Researcher: What is the target, and where does the binder sit?

Modeller: It is a DUF2282 domain-containing protein from Hyphomicrobiales. A nanobody is modelled against a mostly helical surface and neighbouring loops. These structures and binding effects are predictions, so experiments could disagree.

Researcher: The target sequence is: MKLTIIASALLLATAAHSAQPYTLTAKESQIAELSATNYAKEKDATFVSCSNQCTRDDHHVACVIADKSGAKSEVQCSYKTPGCLTQ

The starting nanobody, numbered sequentially, is: QVQLQESGGGLVQPGGSLRLSCIASGRTSSIYFMGWFRQVPGKERTFVSGIMLKDDDTYYVNSVKGRFTISRDRAKNTVYLQMNSLKPEDTAVYYCAAGEDFLSPDYWGQGTQVTVSS

This is the structural model for those sequences.
Amino acid sequence: MKLTIIASALLLATAAHSAQPYTLTAKESQIAELSATNYAKEKDATFVSCSNQCTRDDHHVACVIADKSGAKSEVQCSYKTPGCLTQ
Amino acid sequence: QVQLQESGGGLVQPGGSLRLSCIASGRTSSIYFMGWFRQVPGKERTFVSGIMLKDDDTYYVNSVKGRFTISRDRAKNTVYLQMNSLKPEDTAVYYCAAGEDFLSPDYWGQGTQVTVSS
Repeated sequence: MKLTIIASALLLATAAHSAQPYTLTAKESQIAELSATNYAKEKDATFVSCSNQCTRDDHHVACVIADKSGAKSEVQCSYKTPGCLTQ
Repeated sequence: QVQLQESGGGLVQPGGSLRLSCIASGRTSSIYFMGWFRQVPGKERTFVSGIMLKDDDTYYVNSVKGRFTISRDRAKNTVYLQMNSLKPEDTAVYYCAAGEDFLSPDYWGQGTQVTVSS
């Protein structure tokens, strides 16, 4: 029982690691955008976009923000709990 | 068509607690989200906490998780923000927000000041 579950979990983890990207649901995309928008406002920047696909194992997607000069940077933003990883 | 009225702000010492309330009135059947944003002078409003009214899913920014709790009274169209272990950095005007989409809330209250200082 545990070995079968562990093997299935390992296959899922391996598939997530090496398989097709996870496509965010509409709700998850909204959370990612909220994360990036909040982060941008804290940096006196503006939200540009987020990816709708995740290839990471931490529920973050790449989002783009732009500073006042228009220079863009990429940040990893959560689609589960609002927030982005700092660089 | 929807009006939001906040209450519960005030002055409190660090470590203290406050409970904010927001009453929605008017054509509330189109509201799918209610939540709280806060603003300090010179900055834009930033998301604090929200609740999706369909499934009661709740959301918190990391800086308030474990300290703030959002809840609602469905019968009264009221949302609450229980704020515990308050810190000086929580000082802001708190705004209730509501709408179909939590990215661009359609309705805003007038705001209630929360001040945390010794």

What meets what?

Modeller: In CDR2, the binder's D55 and D57 form salt bridges with target K27, and Y59 hydrogen-bonds to it. In CDR3, F102 and L103 cover the helix around target Q30 and L34. Framework residues reach target N38, K41, D44, T81 and P82. Each trial mutates the best design so far, the template.

Researcher: What is D101->E/F102->L, in CDR3, likely to do to binding?

Modeller: Likely diminish it greatly. D101 only grazes target Q30, while F102 rests against Q30, I31 and L34. Leucine offers less surface, but with no reliable pose, neither mutation can be singled out.

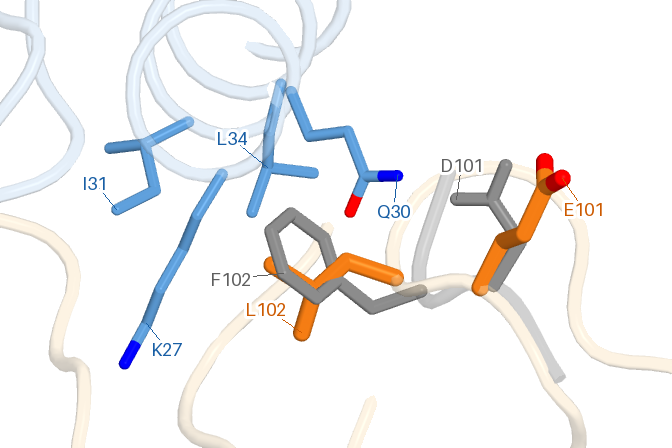
D101->E/F102->L near target K27, Q30, I31 and L34, with old side chains gray, new ones orange and target residues blue. Here and below, any dashes link polar atoms that lie close in one sampled model; only those that persist from model to model count as bonds in the text.

Researcher: Is the predicted effect of D55->Y/D101->S on affinity positive, negative or null?

Modeller: Strongly negative, and the variant cannot be placed confidently. Tyrosine lacks the charge that pairs D55 with target K27, a plausible cost, though serine may contribute.

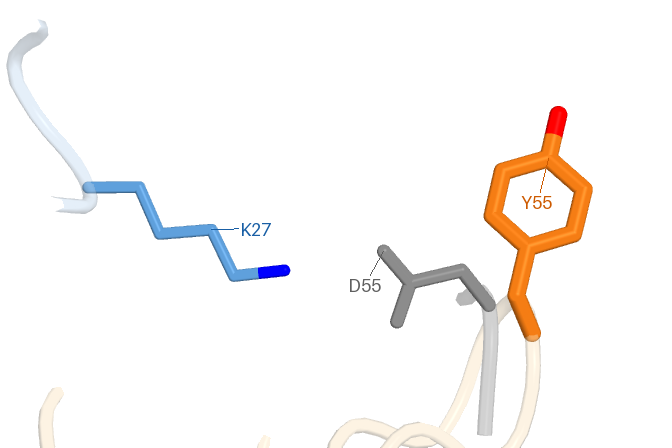
D55->Y beside target K27, overlaid on the template's pose.

Researcher: What does D55->L/D57->F do to predicted affinity?

Modeller: Reduces it sharply, leaving no dependable pose. Two hydrophobic side chains replace both salt-bridge partners of target K27, presumably leaving its charge uncompensated.

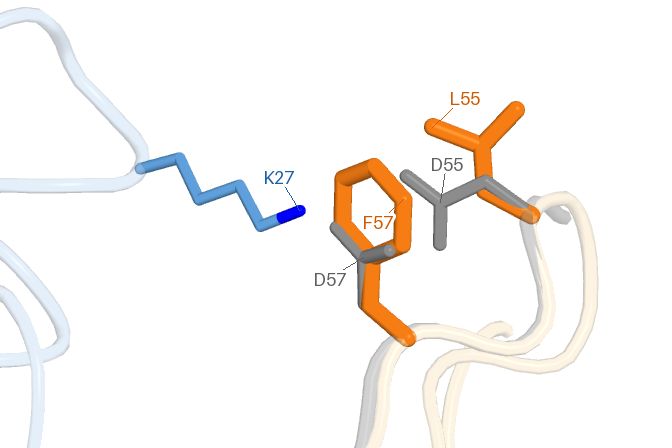
D55->L/D57->F beside target K27, overlaid on the template's pose.

Researcher: Does F102->M bring about stronger binding than the template's?

Modeller: Yes, stronger binding is predicted, and this becomes the template. Methionine gives up the contact with target I31, keeps Q30 and L34, and adds a backbone hydrogen bond to Q30. Binder D101 settles against Q30, and K43 bonds to target E42's backbone. A flexible side chain may let the loop seat better.

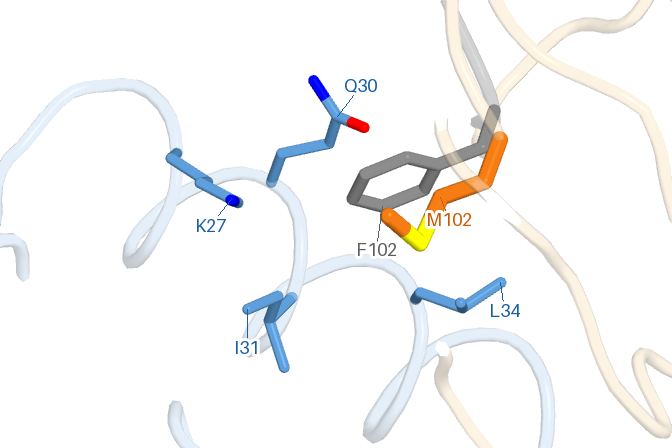
F102->M among target K27, Q30, I31 and L34.

Researcher: Rank D55->E/D57->N against the template: which binds more strongly?

Modeller: The template, by a wide predicted margin. Neither new residue holds target K27, and the hydrogen bonds from binder Y59 to K27 and M102 to Q30 disappear. Glutamate keeps the charge, so reach may matter too.

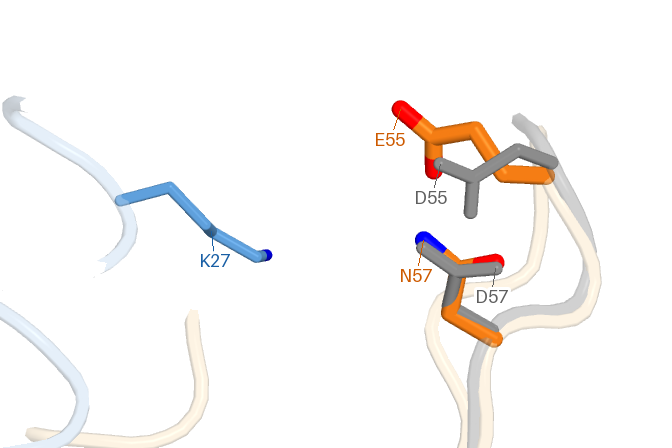
D55->E/D57->N near target K27.

Researcher: What is L103->A likely to do to binding?

Modeller: Likely diminish it. Alanine still touches target E33 and L34 but no longer Q30. Binder F37 and E100 gain contacts, yet K43 loses its bonds to target E42 and D44, and M102 its bond to Q30. Binder D101 also comes close to target E33, where like charges could repel.

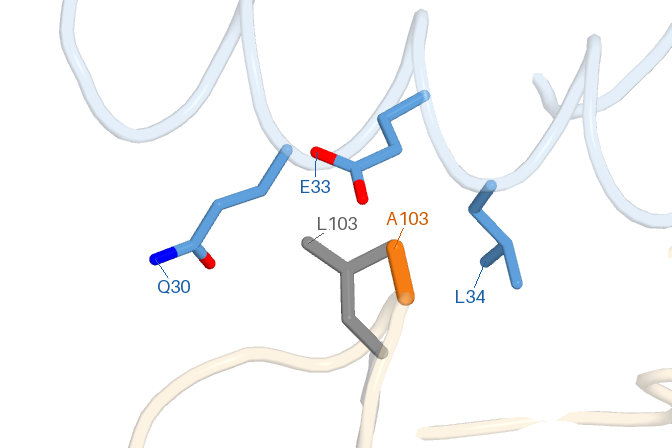
L103->A facing target Q30, E33 and L34.

Researcher: Is the computed effect of M102->Y/L103->A positive, negative or null?

Modeller: Very negative. Both residues that cover target L34 change, one growing and one shrinking, and no trustworthy pose emerges to explain the drop.

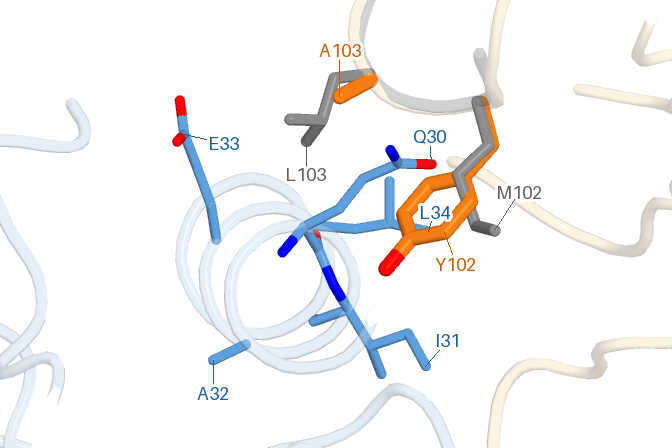
M102->Y/L103->A near target Q30, I31, E33 and L34, overlaid on the template's pose.

Researcher: What does D101->K/M102->Y do to affinity?

Modeller: Reduces it heavily, in the prediction. Lysine hardly reaches target Q30. Tyrosine keeps the backbone bond to Q30 but leans on K27 instead of L34. Binder Y59 stops packing against K27, and K65 loses a hydrogen bond to target T81, suggesting a shifted interface.

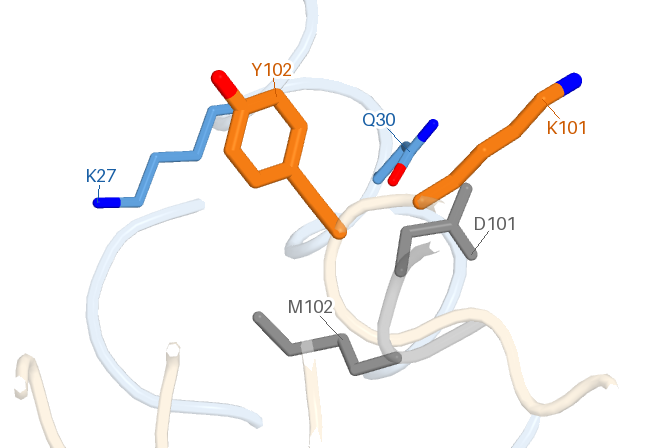
D101->K/M102->Y near target K27 and Q30, with the template overlaid on the new pose.

Researcher: Does D55->Q/D101->Q bring about stronger binding?

Modeller: No, predicted binding weakens greatly, with no settled pose. Neutral glutamine cannot reproduce D55's salt bridge to target K27. The effect of changing D101, against Q30, cannot be separated from that.

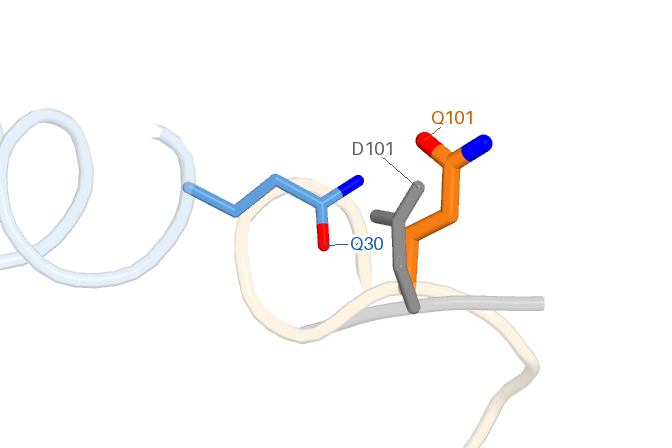
D101->Q beside target Q30.

Researcher: Rank D101->K/L103->A against the template.

Modeller: The variant appears stronger in the model and becomes the template. Lysine only brushes target Q30, alanine keeps E33 and L34, and binder K43 loses its bond to E42. Since L103->A alone fares worse, lysine makes the difference in this pairing, perhaps by removing the repulsion with target E33.

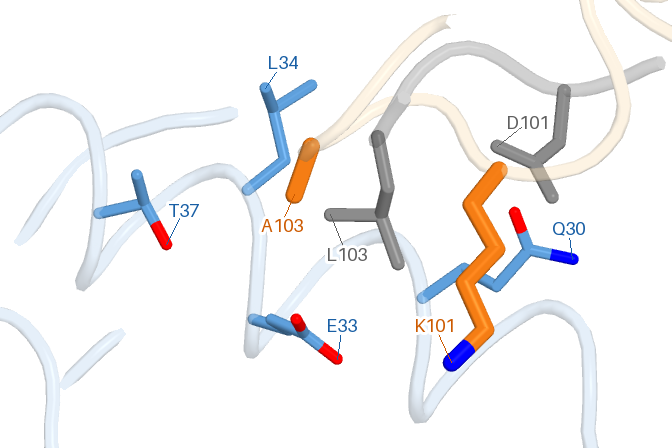
D101->K/L103->A near target Q30, E33, L34 and T37.

Researcher: What is M102->Y/A103->F likely to do to binding?

Modeller: Likely diminish it severely. Phenylalanine leaves target E33 for Q30, I31 and L34, which M102 covers in the template. Tyrosine moves toward K27, keeping its bond to Q30. The two rings may be competing for room.

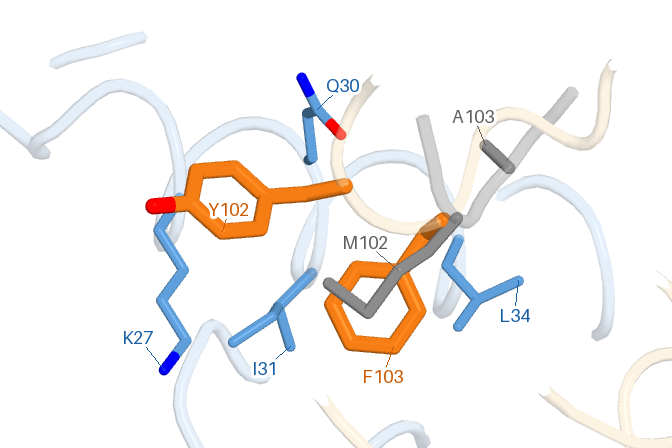
M102->Y/A103->F near target K27, Q30, I31 and L34, with the template overlaid on the new pose.

Researcher: Is the expected effect of Y59->M/M102->Q positive, negative or null?

Modeller: Strongly negative, without a credible pose. Y59 bonds to target K27 and lies against I31 and P82. Methionine lacks its ring and hydroxyl, while glutamine puts a polar group by greasy I31 and L34. Either could hurt.

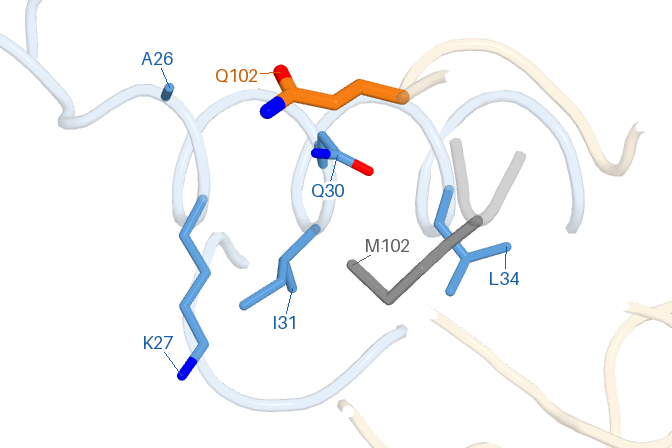
M102->Q near target K27, Q30, I31 and L34, overlaid on the template's pose.

Researcher: What does D57->S/K101->Y do to predicted affinity?

Modeller: Reduces it greatly, and the placement is uncertain. Short, neutral serine cannot replace D57's salt bridge to target K27. K101 makes little contact, but a ring there could disturb CDR3.

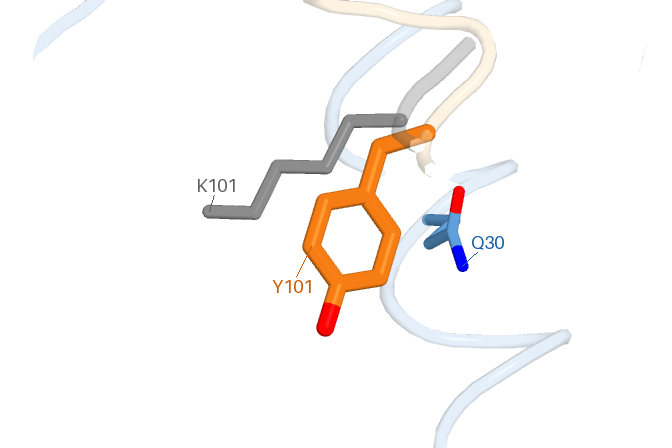
K101->Y beside target Q30, overlaid on the template's pose.

Researcher: Does Y59->F/M102->S bring about stronger binding?

Modeller: No, modelled binding is far weaker, with no reliable pose. Phenylalanine lacks the hydroxyl for bonding to target K27, and serine offers little to cover I31 and L34. Their shares are unknown.

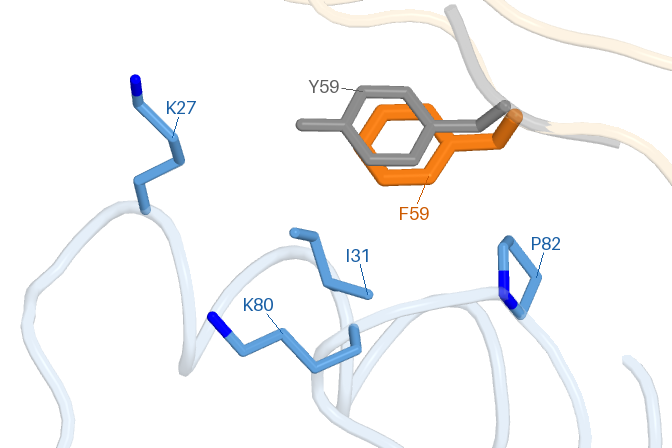
Y59->F among target K27, I31, K80 and P82.

Researcher: Rank D55->E/Y59->P against the template.

Modeller: The template is predicted to bind more strongly. Glutamate again fails to hold target K27, and proline keeps only P82, losing K27 and I31. Binder M52 comes to rest against K27, apparently without making up the loss.

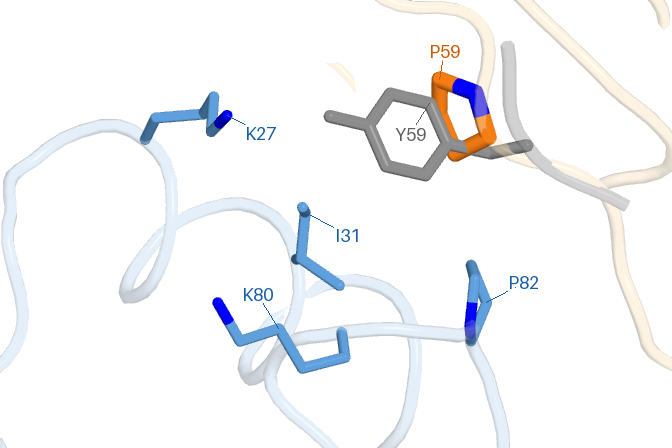
Y59->P among target K27, I31, K80 and P82.

Researcher: What is D57->R likely to do to binding?

Modeller: Likely diminish it drastically. Arginine makes no lasting contact where aspartate pairs with target K27, and binder M102 loses its bond to Q30. This single mutation suggests that a positive charge is poorly suited beside that lysine.

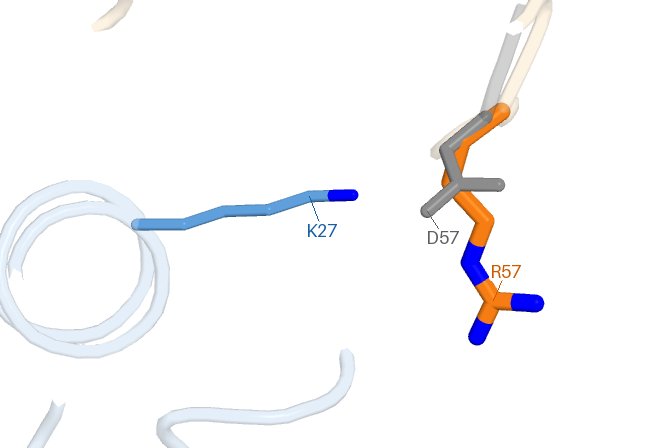
D57->R beside target K27.

Researcher: Is the predicted effect of M102->F/A103->F positive, negative or null?

Modeller: Strongly negative. F102 touches target I31 and L34 but loses Q30 and its backbone bond, while F103 trades E33 for Q30. Both variants with F103 fare badly, hinting at excess bulk, though neither isolates it.

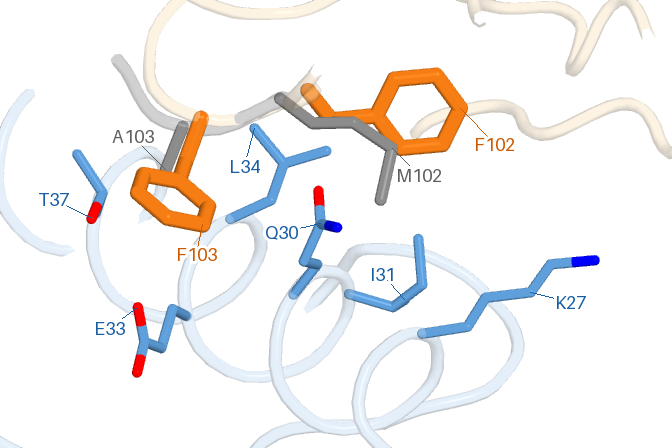
M102->F/A103->F along target Q30, I31, E33, L34 and T37.

Researcher: What does I31->G/M102->Y do to affinity?

Modeller: Raises it, by prediction, making this the template. The binder's position 31, in CDR1, has no stable target contact before or after. Tyrosine keeps the bond to target Q30 and covers Q30, I31 and L34. Binder F33 gains contact with L34, E100 a backbone bond to Q30, and K43 its bond to E42. Glycine may help the loops accommodate the ring, but neither mutation appears alone.

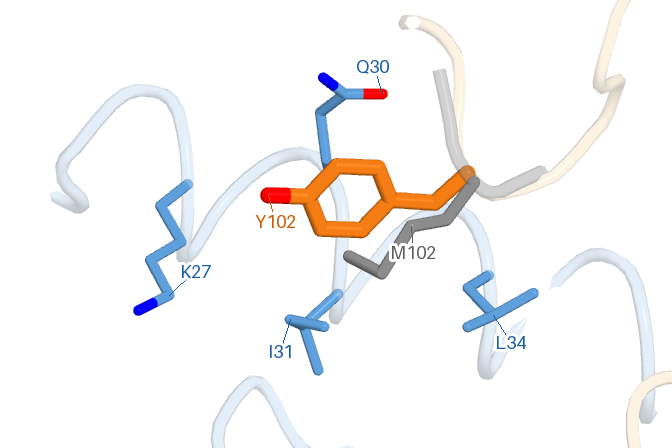
M102->Y among target K27, Q30, I31 and L34.

Researcher: Which design is best overall?

Modeller: That one, carrying I31->G/D101->K/F102->Y/L103->A relative to the start. It is predicted to bind far better, with a confidently modelled interface: QVQLQESGGGLVQPGGSLRLSCIASGRTSSGYFMGWFRQVPGKERTFVSGIMLKDDDTYYVNSVKGRFTISRDRAKNTVYLQMNSLKPEDTAVYYCAAGEKYASPDYWGQGTQVTVSS

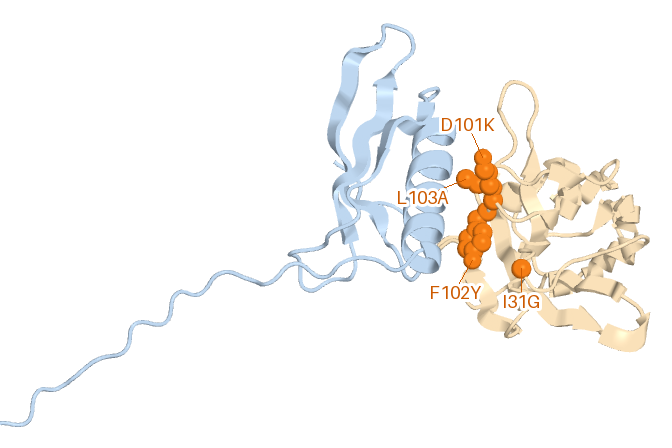
The final complex, with the target pale blue, the binder pale orange and side chains differing from the start as orange spheres.

Researcher: What does this target want from a binder?

Modeller: The predictions favor aspartates at binder positions 55 and 57 and tyrosine at 59, all gripping target K27. Every variant altering them loses ground, although only D57->R is a lone change.

In CDR3, they favor a sizeable, largely hydrophobic residue at 102 that covers target L34 while making a backbone bond to Q30. Methionine suits it; tyrosine wins only alongside G31, K101 and A103. Alanine at 103 pays off with lysine at 101, so these positions are best chosen together.

The framework supplies the rest, though no trial varies it: binder K43 pairs with target D44, residues 44 to 46 meet K41, F47 meets L34, N38 and P82, and K65 reaches T81.

The predictions argue against removing or reversing the negative charge by target K27, placing rings at both 102 and 103, and leaving aspartate at 101 when 103 is alanine.